# Editing an antibody against a Nocardia immunity protein

Our target is an Immunity protein 35 domain-containing protein from Nocardia. The site is mostly helical, with hydrophobic side chains among acidic and polar ones.

Target sequence: MWSEAADLELLMDRLAAAGVAMLLRVDVERFDAGRPHWTVLLSGPALYPDNTIRVDAHGLGTGITRGLQRLREHDGDWEWLDDWV

The binder is an antibody Fv with a heavy chain (HC) and a light chain (LC).

Starting sequence: VH: DVQLQESGPGLVKPSQSLSLTCSVTGYSKTFFLRWSWIRQFPGNKLEWMGYISSSGSTNFNPSLKSRFSITRDTSKNQFFLKLNSVTTEDTATYYCTRSAVFNPSKTFWGQGTSVTVSS VL: DIQLTQTTSSLSASLGDRVTISCRASQDAYEEFNWYQQKPDGTVKLLIYYEDSLASGVPSRFTASGSGRDYSLAISNLEQEDIATYFCQQDRNHLITFGGGTKLEIK

Computed backbone of the complex, before any changes:
């Protein structure tokens, strides 16, 4: 758990260096309703003018996987993601 | 492509320890990897035994009751199973696998190695 | 933990048929649900991950559906190479478990 968190920190720092903010959020109301309660939000200058990539999922792993897949397909230089996924 | 190959003894006596090696080739640098051991009993039932992550954290099946451990030698691209105090119920084909947490499509299995526990 | 039940242990079909393999979870598994193929020689390959996503290199005649507790794998236009045992697998709640398998035979 702790060491996987350190890898996530490195990923999030690398995303920031590329102009992408990553926000990971659990939503209490969606959790209580049994709906996809994890949100992964990618935003920042590298995604302008599209502004954001948002994924809602029941699991954080699913959310990050799908979010990074969409980023990989976005305009820009995203081949470095292949080292992380 | 990543390739995995299990190796080790095919016969182990009851009460002894089973040790297996998984050798990994074609490995590229990827964060968020998990290296796992899975076994298949006679009758085809599959049991996940546990994994070790690229950062060294572990997650083991509680049914193995601390008899089981996984270690890695990153310099040789190998990871290892140790299962203590074996019985005939540990007779199985043992597979090693590598998965990527954020890209499950890139999950690879070895060919499997047959282990018999018998006097 | 979540137990997976494949009530059909073996299934027979003809080339070109469409078959459906079912798997039921004892608790909601949501997206953390996968399908594997094991060939007669023991070779294992991921077919479907996250309920319905096709793994790399898997033909589009494989499809999957379901959510919560009831899942199915469909194989259309059966080919000889589809002779295998098919396992469902879940990764919810930190304990990975597999179904008992469904052996598919062509005839």
């Amino acid at each position: 758990m702790w060491s996987e968190a350190a890898d996530l920190e490195l990923l999030m720092d690398r995303l920031a260096a590329a102009g992408v903010a990553m926000l990971l959020r659990v939503d209490v109301e969606r959790f209580d309703a049994g709906r996809p309660h994890w949100t992964v939000l990618l935003s920042g200058p590298a995604l302008y003018p599209d502004n954001t990539i948002r994924v809602d999922a029941h699991g954080l792993g699913t959310g990050i996987t799908r979010g990074l897949q969409r980023l990989r397909e976005h305009d820009g230089d995203w081949e470095w993601l292949d080292d992380w996924v | 492509d990543v390739q995995l190959q299990e190796s080790g003894p095919g016969l182990v006596k009851p009460s002894q320890s089973l040790s297996l090696t998984c050798s990994v080739t074609g490995y590229s640098k990827t964060f968020f990897l998990r290296w796992s051991w899975i076994r298949q009993f006679p009758g085809n039932k599959l049991e996940w035994m546990g994994y070790i992550s690229s950062s060294g954290s572990t997650n083991f099946n509680p049914s193995l009751k601390s008899r089981f451990s996984i270690t890695r030698d990153t310099s040789k691209n190998q990871f290892f199973l140790k299962l203590n105090s074996v019985t005939t119920e540990d007779t199985a084909t043992y597979y090693c696998t590598r998965s990527a947490v954020f890209n499950p499509s890139k999950t690879f299995w070895g060919q499997g190695t047959s282990v018999t526990v018998s006097s | 933990d979540i137990q997976l039940t494949q009530t059909t242990s073996s299934l027979s079909a003809s080339l070109g048929d469409r078959v459906t393999i079912s798997c039921r979870a004892s608790q909601d598994a949501y997206e953390e649900f996968n399908w594997y193929q094991q060939k007669p020689d023991g070779t294992v390959k991921l077919l479907i991950y996250y309920e319905d996503s096709l793994a790399s290199g898997v033909p589009s005649r494989f499809t999957a559906s379901g959510s919560g507790r009831d899942y199915s794998l469909a194989i259309s236009n059966l080919e000889q190479e589809d002779i295998a045992t098919y396992f469902c697998q879940q990764d919810r709640n930190h304990l990975i478990t597999f179904g008992g398998g469904t052996k598919l035979e062509i005839k």

Numbering is sequential along each chain, and residues without an HC or LC label belong to the target. Every structure and outcome we discuss is computed rather than measured.

## LC E31D and LC Y50M

The starting design is our first incumbent. Its LC E31 touches A57 and T62 and hydrogen-bonds to H58 and G59, while LC Y50 rests on T62 and hydrogen-bonds to T65. It seems that LC E31D and LC Y50M together favor predicted binding, so both stay.

The shorter aspartate keeps only T62, while methionine lies along T62, T65 and R66. A flexible side chain may suit this helix, but we cannot credit either edit alone.

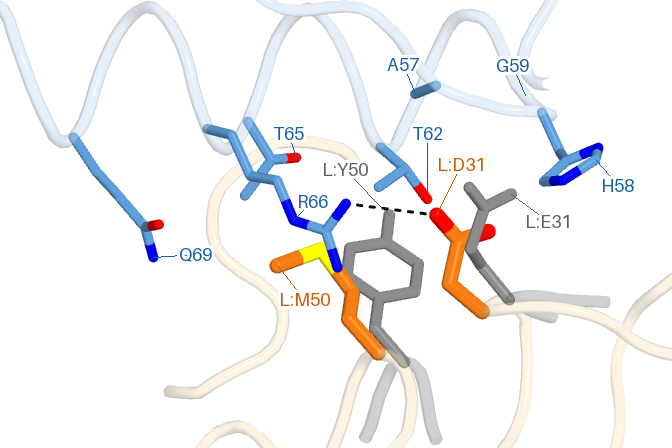
LC E31D and LC Y50M near H58, T62, T65 and R66, with old side chains gray, new ones orange and target residues blue. Dashes in these pictures mark polar contacts in a single prediction; some don't hold up in repeat predictions, and the text doesn't count them.

## LC R92E

LC R92 hydrogen-bonds to the H58 backbone, and LC R92E reverses its charge. The predicted outcome is a decline, and the incumbent stands.

Glutamate makes no lasting contact, probably because it cannot donate that hydrogen bond.

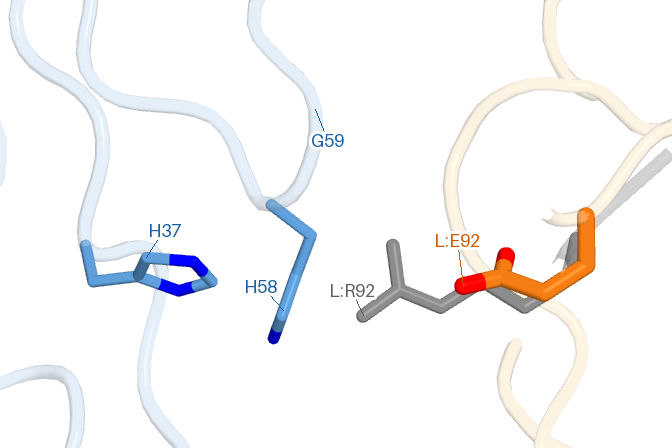
LC R92E near H37, H58 and G59.

## LC A55G and LC L95P

These edits replace loop residues that have no stable contact with the target. Put simply, the pair is predicted to tighten binding, and this mutant becomes the incumbent.

Neither new residue engages the target, but HC P104 now meets T65 and LC E32 bonds to the G59 backbone. The benefit may come indirectly, through loop shape.

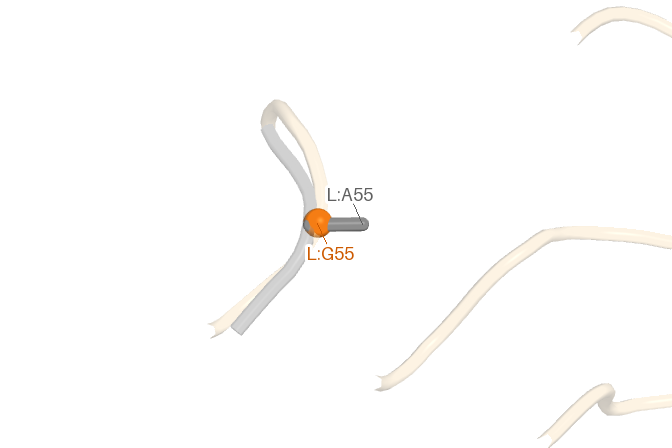
LC A55G, with no target residue close enough to draw.

## HC F31Y and HC P104S

HC F31 lies against L10 and W84, and HC P104 against T65. Relative to the incumbent, HC F31Y with HC P104S gives a roughly equivalent predicted binder, and neither is kept.

Both positions lose their contacts and the antibody shifts. New contacts, including a salt bridge from HC R34 to E4, may compensate.

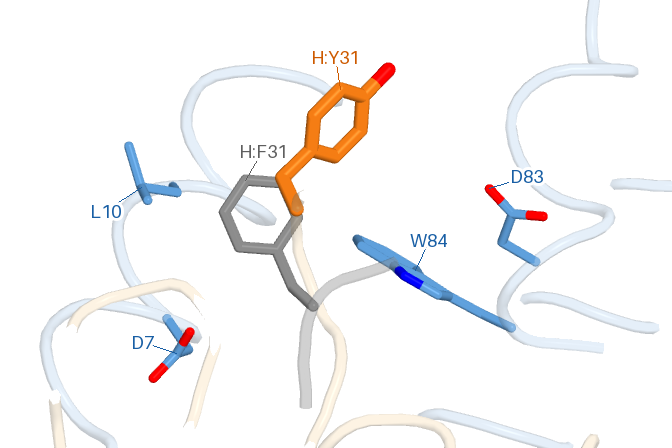
HC F31Y near D7, L10, D83 and W84.

## HC S55Y and LC Y30L

HC S55 hydrogen-bonds to S3 and E4, while LC Y30 leans on H58. Placed in the incumbent, HC S55Y and LC Y30L appear highly unfavorable to predicted binding, and are dropped.

This mutant cannot be placed reliably on the target. Tyrosine may crowd S3, or leucine may serve H58 poorly, but we have no contacts to tell us.

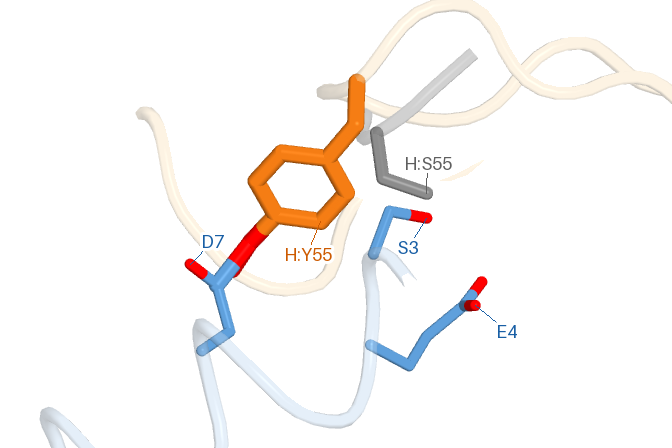
HC S55Y near S3, E4 and D7.

## HC F31R

HC F31R replaces the ring touching L10 and W84 with a long, positive side chain. The computed outcome is an improvement, and we carry it forward.

Arginine keeps the W84 contact, its backbone hydrogen-bonds to that of D83, and HC F32 takes over L10. The gain may come from this local repacking, with charge not necessarily involved.

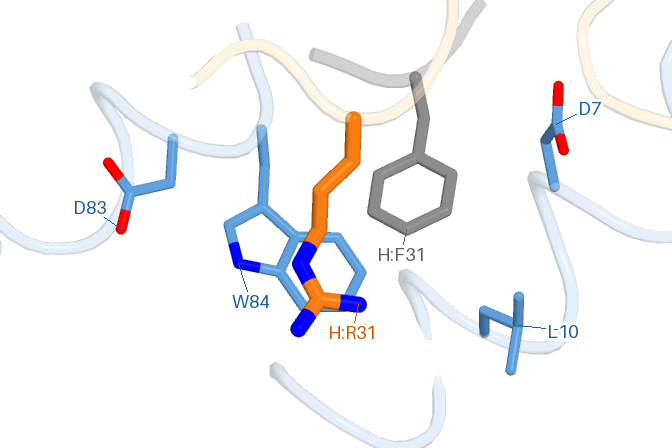
HC F31R near D7, L10, D83 and W84.

## HC F102L

HC F102 nestles among W2, D7, L11, I64, L68 and V85, with its backbone bonded to T65. Put simply, HC F102L is expected to make the antibody stick far less tightly, so phenylalanine stays.

Leucine preserves the backbone bond but packs only against I64. Although hydrophobic, it apparently cannot fill the space as the ring does.

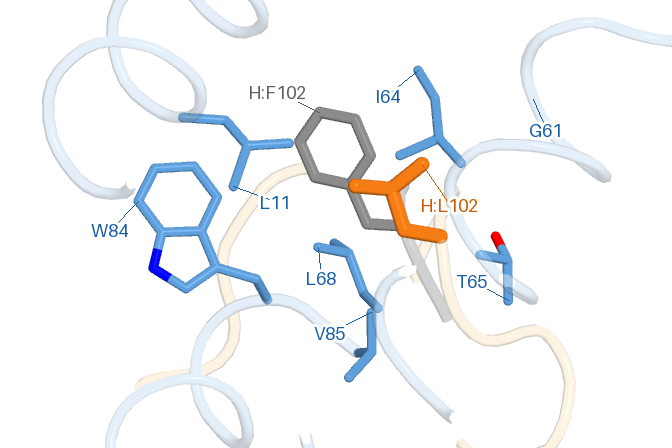
HC F102L near L11, I64, T65 and L68.

## HC K29R and HC F32M

HC K29 touches D83, and HC F32 sits against D7, L10 and W84. Relative to the incumbent, HC K29R with HC F32M makes a poorer predicted binder, and we discard both.

Arginine gains a salt bridge to D83 and a bond to the E79 backbone, but methionine misses L10, and HC R31 leaves W84. Lost packing may outweigh the polar gains.

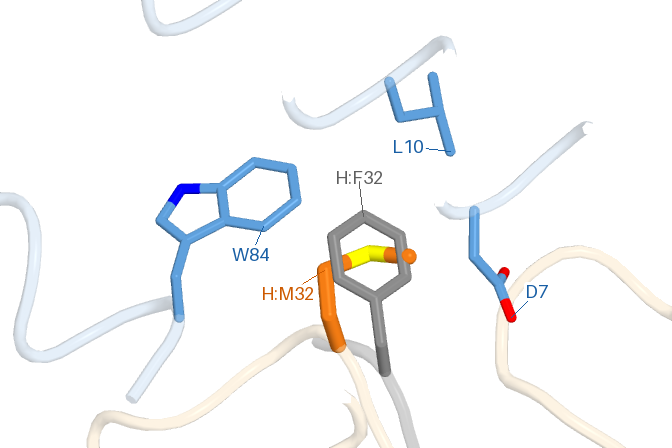
HC F32M near D7, L10 and W84.

## HC F102S

HC F102S puts a small hydroxyl-bearing side chain where the ring meets L11, I64 and L68. It seems strongly unfavorable to modelled binding, and the incumbent holds.

No dependable arrangement of the complex emerges. Serine presumably leaves the hydrophobic pocket largely empty.

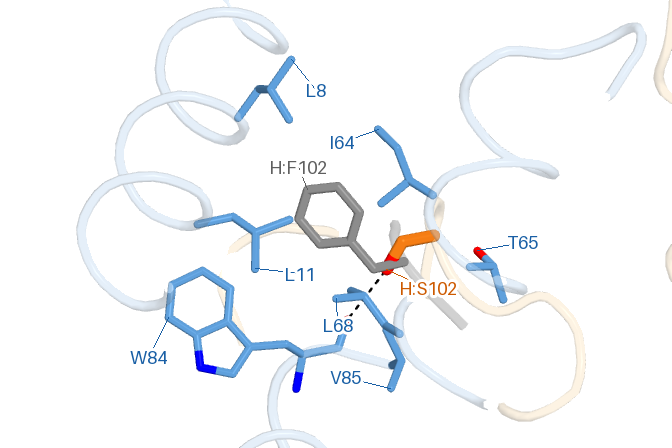
HC F102S near L11, I64, L68 and W84.

## HC F102Q

HC F102Q offers that same pocket a longer side chain ending in an amide. The predicted outcome is a steep decline, so the edit is dropped.

Again the binding geometry is uncertain. Extra length seems no substitute for a broad nonpolar ring.

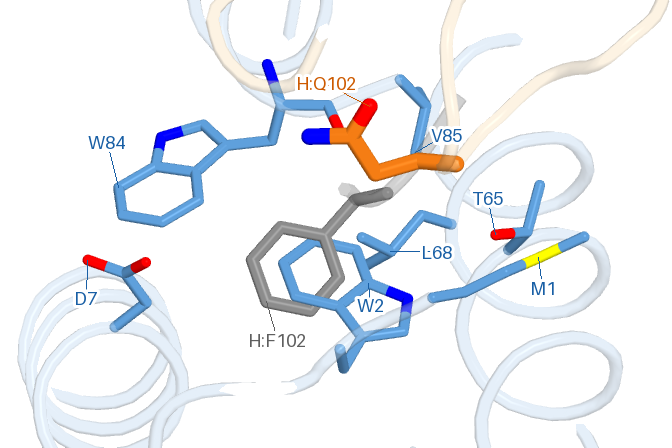
HC F102Q near W2, D7, L68 and V85.

## HC R31I

HC R31 touches W84 and shares a backbone hydrogen bond with D83. Put simply, HC R31I is predicted to leave binding about as tight as before, and arginine stays.

Isoleucine still touches W84 but lacks the bond. This suggests that neither that bond nor positive charge is essential here.

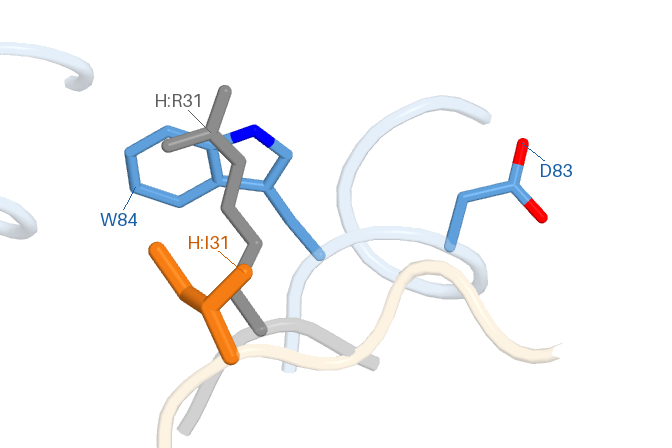
HC R31I near D83 and W84.

## HC F32Y and HC S55N

HC F32 contacts D7, L10 and W84, while HC S55 now only grazes D7. Relative to the incumbent, HC F32Y with HC S55N gives a comparable modelled binder, and neither is adopted.

Tyrosine keeps D7 and W84 and trades L10 for D83, while asparagine settles against D7. Retaining a ring may preserve enough of the packing.

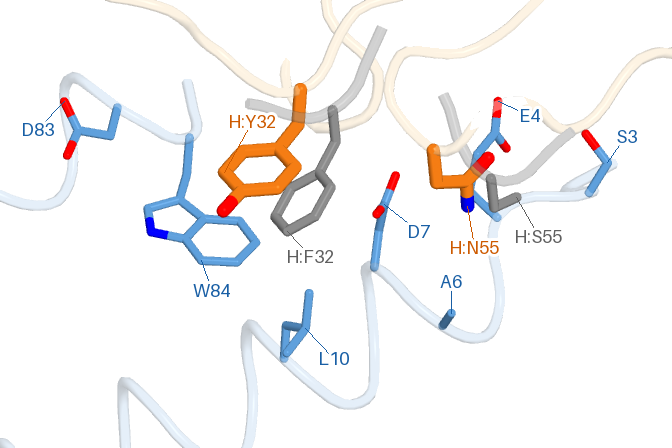
HC F32Y and HC S55N near S3, D7, D83 and W84.

## HC F32G

HC F32G removes the side chain lying against D7, L10 and W84. This appears unfavorable to predicted binding, and we keep the incumbent.

Glycine merely brushes D83 and W84. Hydrogen bonds form elsewhere to E4 and D7, but apparently cannot make up for the ring.

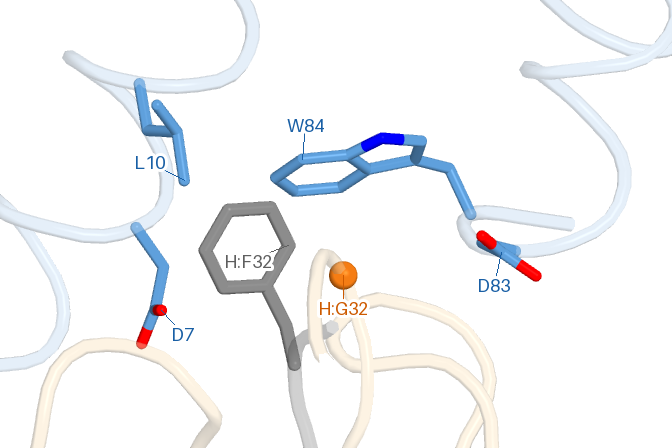
HC F32G near D7, L10, D83 and W84.

## HC S53K and HC N103F

HC S53 touches E4 and HC N103 touches V85. With HC S53K and HC N103F in place, the computed outcome is a decline, so neither stays.

Lysine forms salt bridges with E4 and D7, and phenylalanine adds T65, L68 and Q69. However, HC R34 loses its bridge to E4 and HC F102 loses V85, so the newcomers may compete with existing contacts.

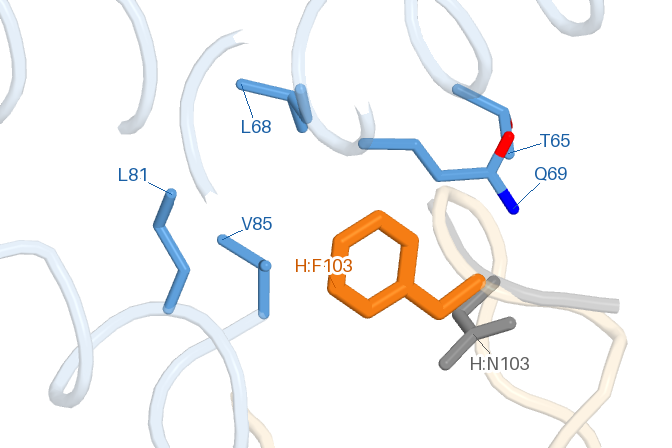
HC N103F near T65, L68, Q69 and V85.

## HC N103E

HC N103E replaces the neutral amide beside V85 with an acid. Put simply, the antibody is predicted to stick more tightly, and this mutant becomes the incumbent.

Glutamate sits near the like-charged D82, so its own contacts do not explain the gain. It may be indirect: HC K29 and HC F32 now reach V85, and HC R31 bonds to the W84 backbone.

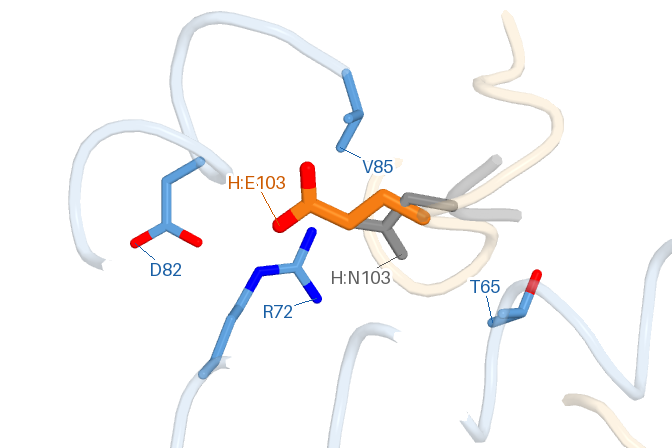
HC N103E near T65, R72, D82 and V85.

## HC S55N and HC E103H

Here HC S55 hydrogen-bonds to S3, and HC E103 lies near D82. Relative to the incumbent, HC S55N with HC E103H makes a far poorer predicted binder, and both are dropped.

Asparagine bonds to the S3 backbone and histidine touches T62, while the W84 and V85 contacts just gained disappear. Since HC S55N is tolerated in an earlier pairing, histidine is the likelier cause, though this mutant does not isolate it.

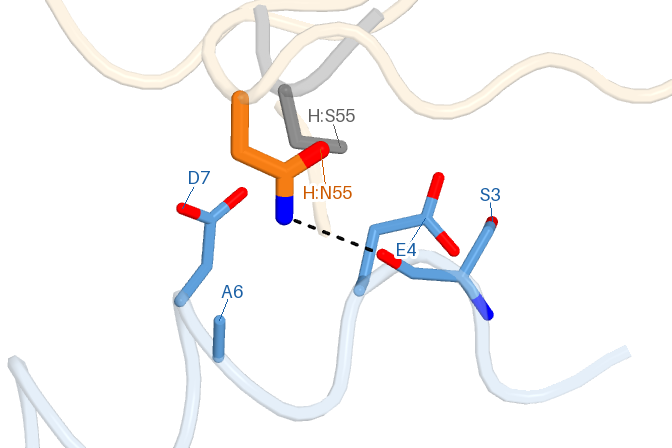
HC S55N near S3, E4, A6 and D7.

## What this target wants

The best design carries HC F31R and HC N103E with LC E31D, LC Y50M, LC A55G and LC L95P. It is predicted to bind far better than the start, with a confidently modelled interface.

Its sequence: VH: DVQLQESGPGLVKPSQSLSLTCSVTGYSKTRFLRWSWIRQFPGNKLEWMGYISSSGSTNFNPSLKSRFSITRDTSKNQFFLKLNSVTTEDTATYYCTRSAVFEPSKTFWGQGTSVTVSS VL: DIQLTQTTSSLSASLGDRVTISCRASQDAYDEFNWYQQKPDGTVKLLIYMEDSLGSGVPSRFTASGSGRDYSLAISNLEQEDIATYFCQQDRNHPITFGGGTKLEIK

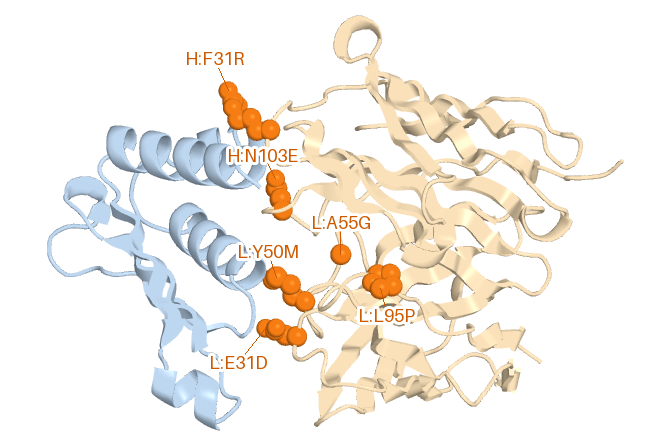
The final complex, with the target pale blue, the binder pale orange and side chains that differ from the start as orange spheres.

Above all, the predictions favor phenylalanine at HC 102, against L11, I64 and L68. They also favor an aromatic ring at HC 32, against D7 and W84, and arginine or isoleucine at HC 31, beside W84. At HC 103 they prefer glutamate, despite nearby D82.

Around this core, they favor a hydrogen-bond donor at LC 92 for the H58 backbone. On the weaker evidence of paired edits, they favor a small polar residue at HC 55 near S3, methionine at LC 50 along T62, T65 and R66, and aspartate at LC 31, which ends up in a salt bridge with R66.

The predictions argue against smaller or polar replacements for HC F102, removing the HC F32 ring, an acid at LC 92, and adding contacts at the expense of established packing.